Researcher: The target is nucleoid-associated protein A2Y83_04975, from bacteria: MFNKLKQFKDMRDQAKQMQNALSKETAEGTGAWGKVKVTMDGNMEIIKLEIADEMMANKEKLADGIKDAHKDAMKRIQKIMAKKMQEMGGFGNFPWLS

The starting nanobody is: QVQLQESGGGLVQAGGSLRLSCAASGTNFRILASGWYRQAPGKEREFVATIFSAGVTAYADSVKGRFTISRDNAKNTVYLQMNSLKPEDTAVYYCAVVAKLTGSLRGALLYWGQGTQVTVSS

How does it sit?

Modeller: The structures and binding effects are all computed, with nothing measured. In sequential numbering, the binder's CDR2 lies along the target helix spanning Lys75 to Met85. CDR1 meets target Met44, and CDR3 reaches Glu45 and Trp96. Throughout, mutated residues are the binder's and their contact partners are the target's.

Researcher: The first round changes threonine 50 to tyrosine, alanine 54 to tyrosine and valine 56 to tryptophan. Thr50 touches Met85, Ala54 meets Lys75 and Gln78, and Val56 meets Gln78 and Lys79. What happens?

Modeller: Predicted binding is about unchanged, so the starting design stays. Tyr54 adds Lys71 and Met74, and Trp56 hydrogen-bonds to the Lys75 backbone. There seems to be room for bulk, without net benefit.

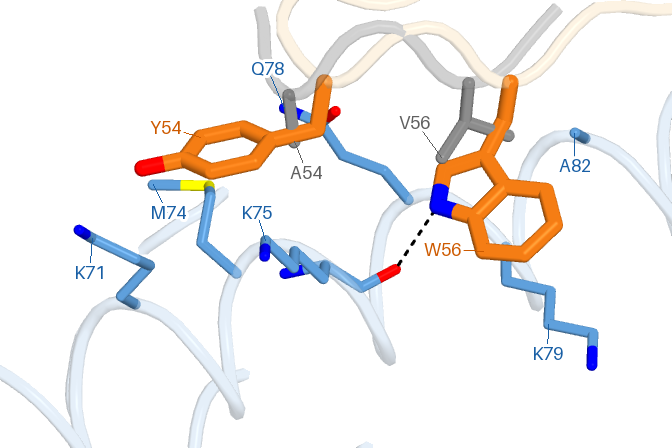
Alanine 54 to tyrosine and valine 56 to tryptophan near target Lys75 and Gln78, with old side chains gray, new ones orange and target residues blue. Throughout, dashed lines are the polar contacts of just the one model drawn; the text counts only contacts that most of the models share.

Researcher: What about phenylalanine 52 to tyrosine, valine 56 to isoleucine, alanine 108 to glycine and leucine 110 to aspartate? Phe52 nestles among Met44, Gln78, Met81, Ala82 and Met85, while Leu110 touches Trp96.

Modeller: That ranks far worse, with no reliable placement. A hydroxyl and a charge may be costly against these largely nonpolar surfaces.

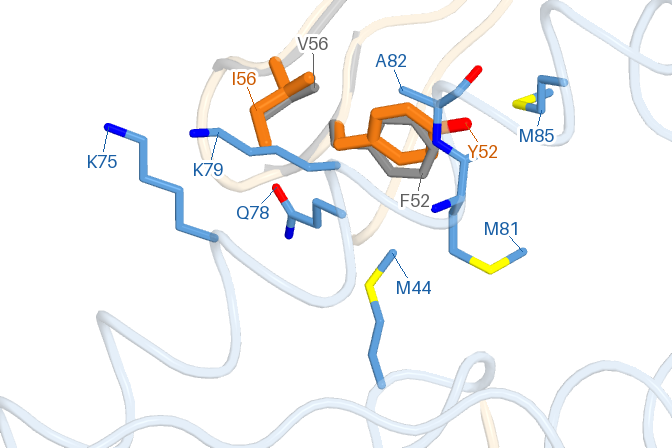
Phenylalanine 52 to tyrosine and valine 56 to isoleucine, overlaid on the earlier pose near target Gln78 and Met81.

Researcher: And phenylalanine 52 to tryptophan, glycine 55 to arginine, arginine 106 to leucine and glycine 107 to proline? The latter three graze Gln78, Ser98 and Glu45, respectively.

Modeller: Predicted binding is greatly reduced, and the docking is uncertain. Tryptophan may overfill the site, though proline could also distort CDR3.

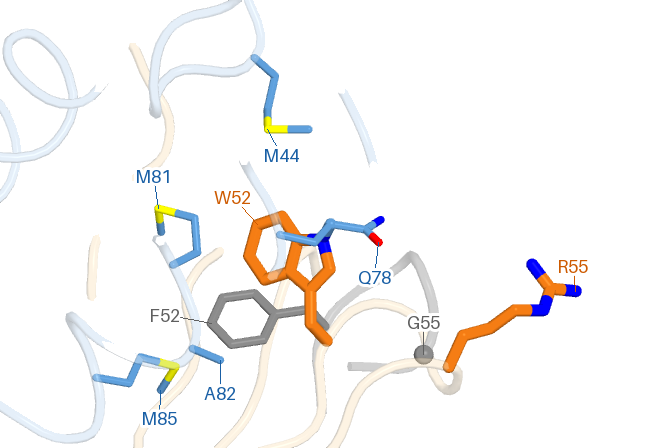
Phenylalanine 52 to tryptophan and glycine 55 to arginine near target Gln78 and Met81.

Researcher: Next come alanine 33 to phenylalanine, alanine 58 to valine and tyrosine 59 to phenylalanine. Ala33 has no regular partner, Ala58 touches Ala82, and Tyr59 brushes Gln86.

Modeller: The modelled interaction gets stronger, making this the running best. In a shifted pose, Phe33 meets Met81, Met85 and Phe91, Val58 adds Met85 and Gln86, and the Phe59 backbone hydrogen-bonds to Gln86. Fuller hydrophobic coverage around target Met85 probably contributes.

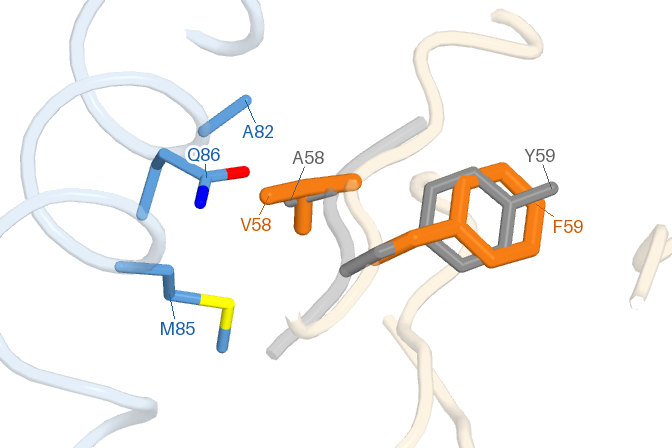
Alanine 58 to valine and tyrosine 59 to phenylalanine beside target Ala82, Met85 and Gln86.

Researcher: How about threonine 50 to glutamine, serine 53 to arginine, glycine 55 to alanine and alanine 96 to isoleucine? Thr50 rests on Met85, and Ser53 hydrogen-bonds to Gln78.

Modeller: These are expected to hurt badly, and no dependable pose emerges. Arginine may be too long to preserve that bond, but its effect isn't isolated.

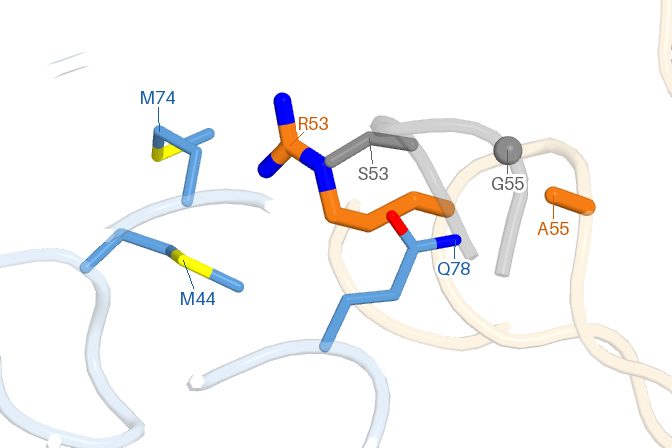
Serine 53 to arginine and glycine 55 to alanine near target Met74 and Gln78.

Researcher: Then leucine 32 to phenylalanine, serine 53 to threonine, valine 98 to tyrosine and glycine 107 to aspartate? Leu32 touches Asn43 and Met44, Val98 grazes Met18, and Gly107 grazes Gln19.

Modeller: Predicted binding is improved, and all four carry forward. Tyr98 lies against Met18 and Leu22, while Asp107 hydrogen-bonds to Gln19. Phe32 keeps Met44 and Thr53 keeps Gln78. Engaging this second helix may outweigh binder Lys100's lost salt bridge to Glu45.

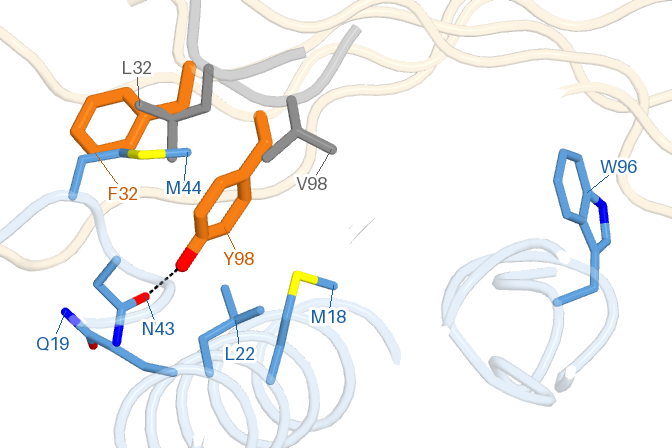
Valine 98 to tyrosine and leucine 32 to phenylalanine near target Met18, Leu22 and Met44.

Researcher: What follows from arginine 30 to isoleucine, phenylalanine 33 to proline, tyrosine 98 to valine and leucine 101 to proline? Phe33 covers Met85 and Phe91, and Tyr98 covers Met18 and Leu22.

Modeller: The design ranks worse. Its pose shifts, putting Pro33 on Trp96 and Leu97, and Val98 on Trp96. Those contacts apparently cannot replace what the two aromatic rings supply.

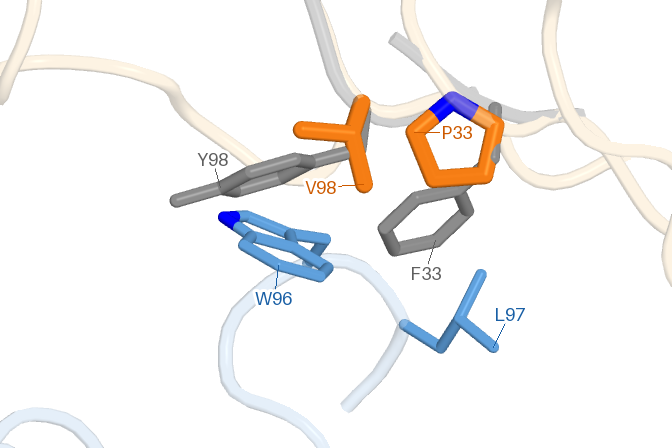
Tyrosine 98 to valine and phenylalanine 33 to proline near target Trp96 and Leu97, with the old binder overlaid on the new pose.

Researcher: Take arginine 30 to aspartate, threonine 50 to valine, threonine 53 to serine and tyrosine 98 to phenylalanine. Arg30 skims Met44, and the others meet Met85, Gln78 and the Met18 patch, respectively.

Modeller: The modelled interaction gets weaker. Asp30 has no lasting partner, but the other three keep theirs, and Phe98 adds Ala15. Binder Arg106 approaches target Arg12, so repulsion is possible, though the contacts give no clear explanation.

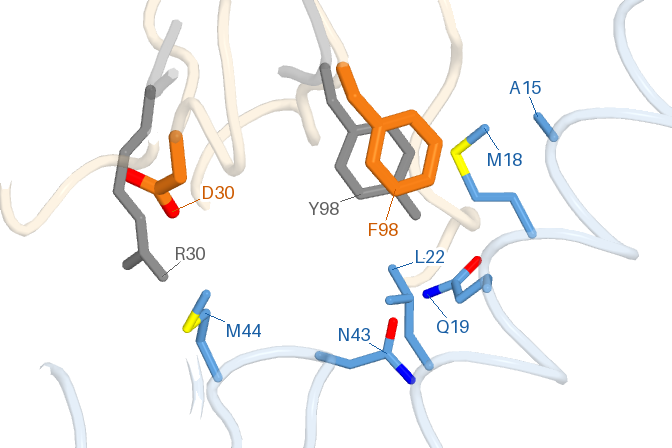
Tyrosine 98 to phenylalanine and arginine 30 to aspartate near target Met18, Leu22 and Met44.

Researcher: And glycine 55 to aspartate, phenylalanine 59 to serine, glycine 103 to threonine and leucine 110 to phenylalanine? Gly55 skims Gln78, the Phe59 backbone bonds to Gln86, and Leu110 now touches Phe94.

Modeller: This ranks better and becomes the running best. Phe110 spans Met18, Phe91 and Gly92. Contacts at the other mutated positions stay the same, so a ring bridging the target's helix and loop is a plausible, unisolated cause.

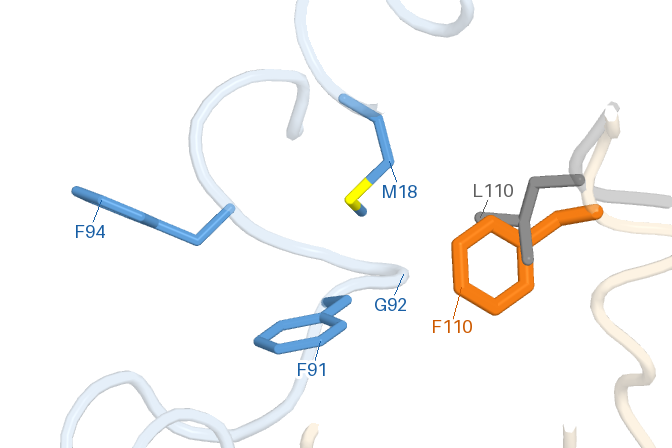
Leucine 110 to phenylalanine near target Met18, Phe91, Gly92 and Phe94.

Researcher: What about arginine 30 to isoleucine, threonine 53 to serine, serine 59 to tyrosine and phenylalanine 110 to leucine? Thr53 and Ser59 bond to Gln78 and Gln86, and Phe110 forms that bridge.

Modeller: Predicted binding is reduced. Both hydrogen bonds survive, but Leu110 reaches only Phe91, supporting the idea that the ring's breadth matters.

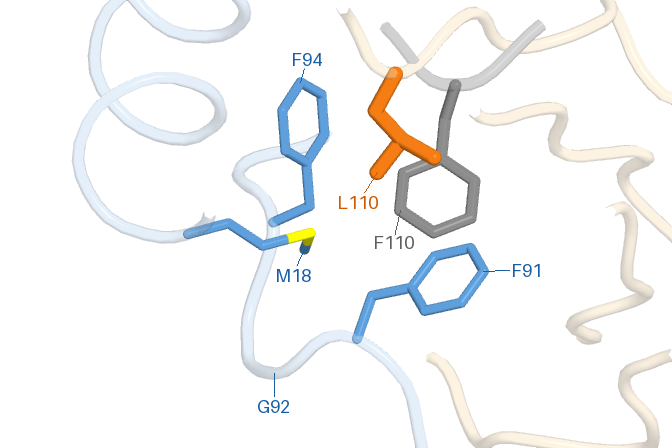
Phenylalanine 110 to leucine near target Met18, Phe91 and Gly92.

Researcher: Suppose phenylalanine 52, threonine 53 and serine 59 each go to asparagine, with phenylalanine 110 to aspartate. The first three line the helix from Gln78 to Gln86.

Modeller: The variant ranks far worse and cannot be placed with confidence. Swapping two rings for small polar groups probably strips away hydrophobic packing.

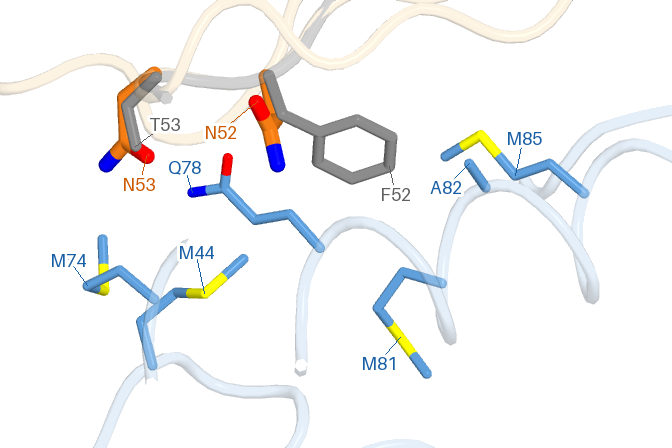
Phenylalanine 52 and threonine 53 to asparagine, overlaid on the earlier pose near target Gln78 and Met81.

Researcher: How do alanine 54 to glutamine, valine 56 to glutamine and phenylalanine 110 to isoleucine fare? Ala54 and Val56 both meet Lys75 and Gln78, and Val56 also meets Lys79.

Modeller: The modelled interaction gets much weaker. Gln54 keeps its partners, but Gln56 retains only Lys79, and Ile110 merely grazes Met18. Hydrophobicity alone seems insufficient at 110.

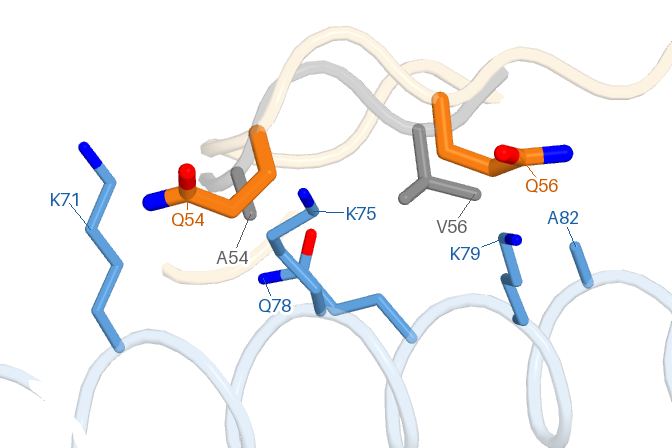
Alanine 54 and valine 56 to glutamine beside target Lys75, Gln78 and Lys79.

Researcher: Consider threonine 53 to leucine, alanine 54 to glycine, tyrosine 98 to alanine and phenylalanine 110 to alanine. The first pair bonds to Gln78, and the rings share Met18.

Modeller: Predicted binding is sharply reduced, with no trustworthy pose. Leucine's side chain cannot hydrogen-bond and alanine covers little surface, so the hold on both helices probably suffers.

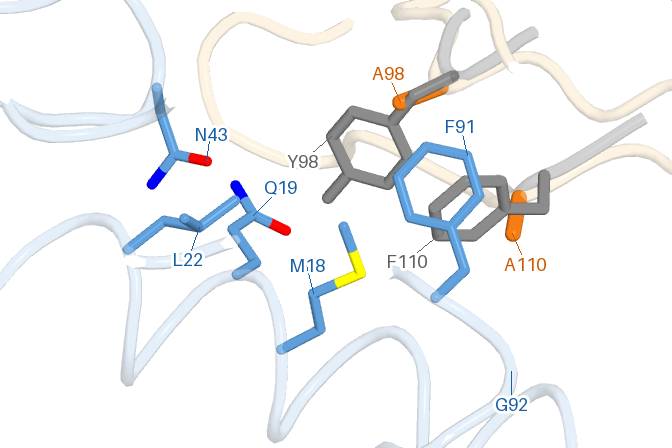
Phenylalanine 110 and tyrosine 98 to alanine near target Met18, Leu22 and Phe91.

Researcher: And phenylalanine 32 to leucine, serine 59 to phenylalanine and arginine 106 to valine? Phe32 touches Asn43 and Met44, Ser59 bonds to Gln86, and Arg106 sits near Arg12.

Modeller: Together they are expected to hurt. The like-charge pairing disappears, but Leu32 keeps only Met44, Phe59 just brushes Gln86, and binder Phe110 loses Phe91 and Gly92. Those losses may outweigh the electrostatic relief.

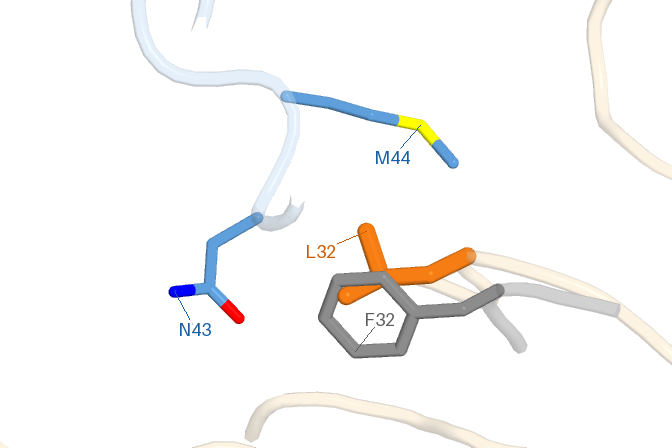
Phenylalanine 32 to leucine beside target Asn43 and Met44.

Researcher: What of alanine 54 to leucine, serine 59 to glutamine and tyrosine 98 to isoleucine? Ala54 meets Lys75 and Gln78, and Tyr98 covers Met18 and Leu22.

Modeller: That ranks far worse. Leu54 adds Met74 and Gln59 keeps the backbone bond, but Ile98 only skims Met18 and Phe91. Losing the ring is the likelier cost.

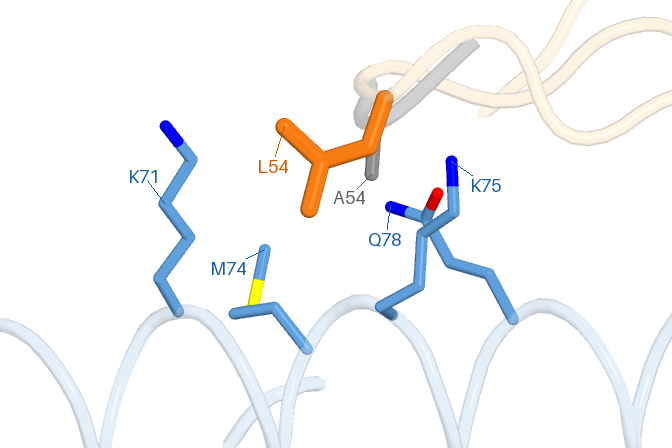
Alanine 54 to leucine near target Met74, Lys75 and Gln78.

Researcher: Then threonine 53 to serine, serine 59 to tyrosine, leucine 101 to proline and arginine 106 to lysine? Leu101 has no regular partner, and the others face Gln78, Gln86 and Arg12.

Modeller: The modelled interaction gets weaker. Both hydrogen bonds persist, and binder Lys100 regains its salt bridge, although binder Ala54 trades packing against Lys75 for a backbone bond. The contacts don't explain the decline.

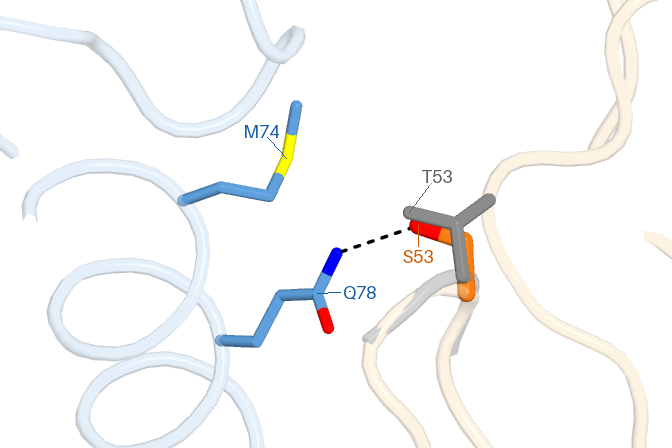
Threonine 53 to serine near target Met74 and Gln78.

Researcher: How about phenylalanine 33 to tryptophan, phenylalanine 52 to glycine, serine 59 to arginine and leucine 109 to isoleucine? Both rings touch Met85, and Leu109 grazes Met11 and Ala15.

Modeller: Predicted binding is greatly reduced. The pose shifts, with Trp33 on Met81 and Met85, and Ile109 on Gln19. Arg59 loses Gln86, and Gly52 scarcely reaches Gln78. Removing the Phe52 ring probably hollows out the interface.

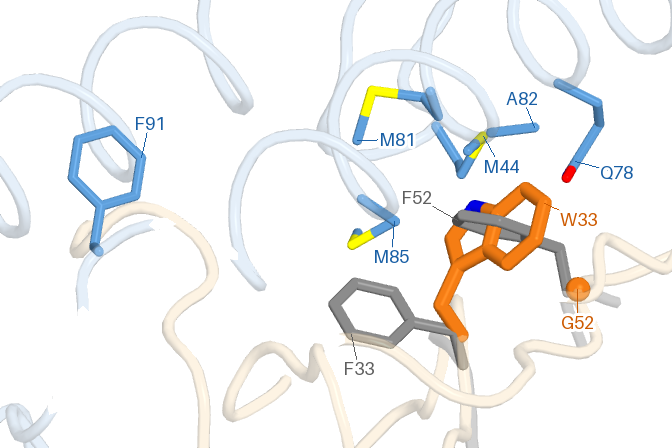
Phenylalanine 33 to tryptophan and phenylalanine 52 to glycine near target Met81, Met85 and Phe91.

Researcher: Which design is best overall?

Modeller: The one from round nine, which builds on rounds four and six. It ranks far better than the start, and its predicted interface is moderately confident: QVQLQESGGGLVQAGGSLRLSCAASGTNFRIFFSGWYRQAPGKEREFVATIFTADVTVSADSVKGRFTISRDNAKNTVYLQMNSLKPEDTAVYYCAVYAKLTTSLRDALFYWGQGTQVTVSS

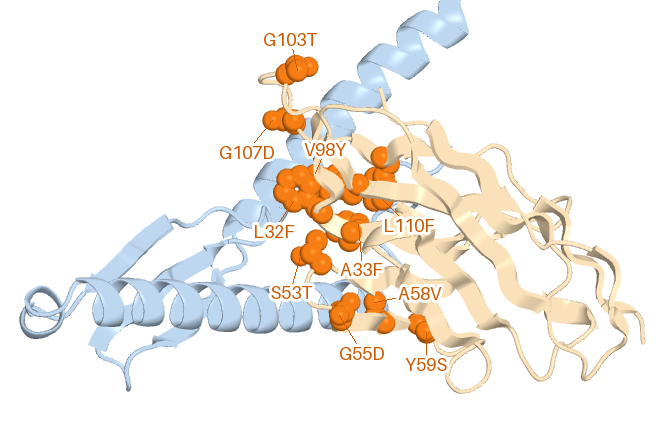
The final complex, with the target pale blue, the binder pale orange and side chains that differ from the start as orange spheres.

Researcher: What does this target want from a binder?

Modeller: The predictions favor aromatic rings on its methionine-rich surfaces: binder Phe52 on Met81 and Met85, Phe33 on Met85 and Phe91, Phe32 on Met44, and Tyr98 and Phe110 around Met18. They also favor compact packing from binder Val56 and Val58, a small hydrogen-bonding side chain at 53 facing Gln78, and backbone bonds from 54 and 59 to Gln78 and Gln86.

Because mutations come in groups, individual roles remain inferences. Still, the predictions argue against replacing Phe52, even with another aromatic, putting arginine or leucine at 53, or giving up the rings at 98 and 110.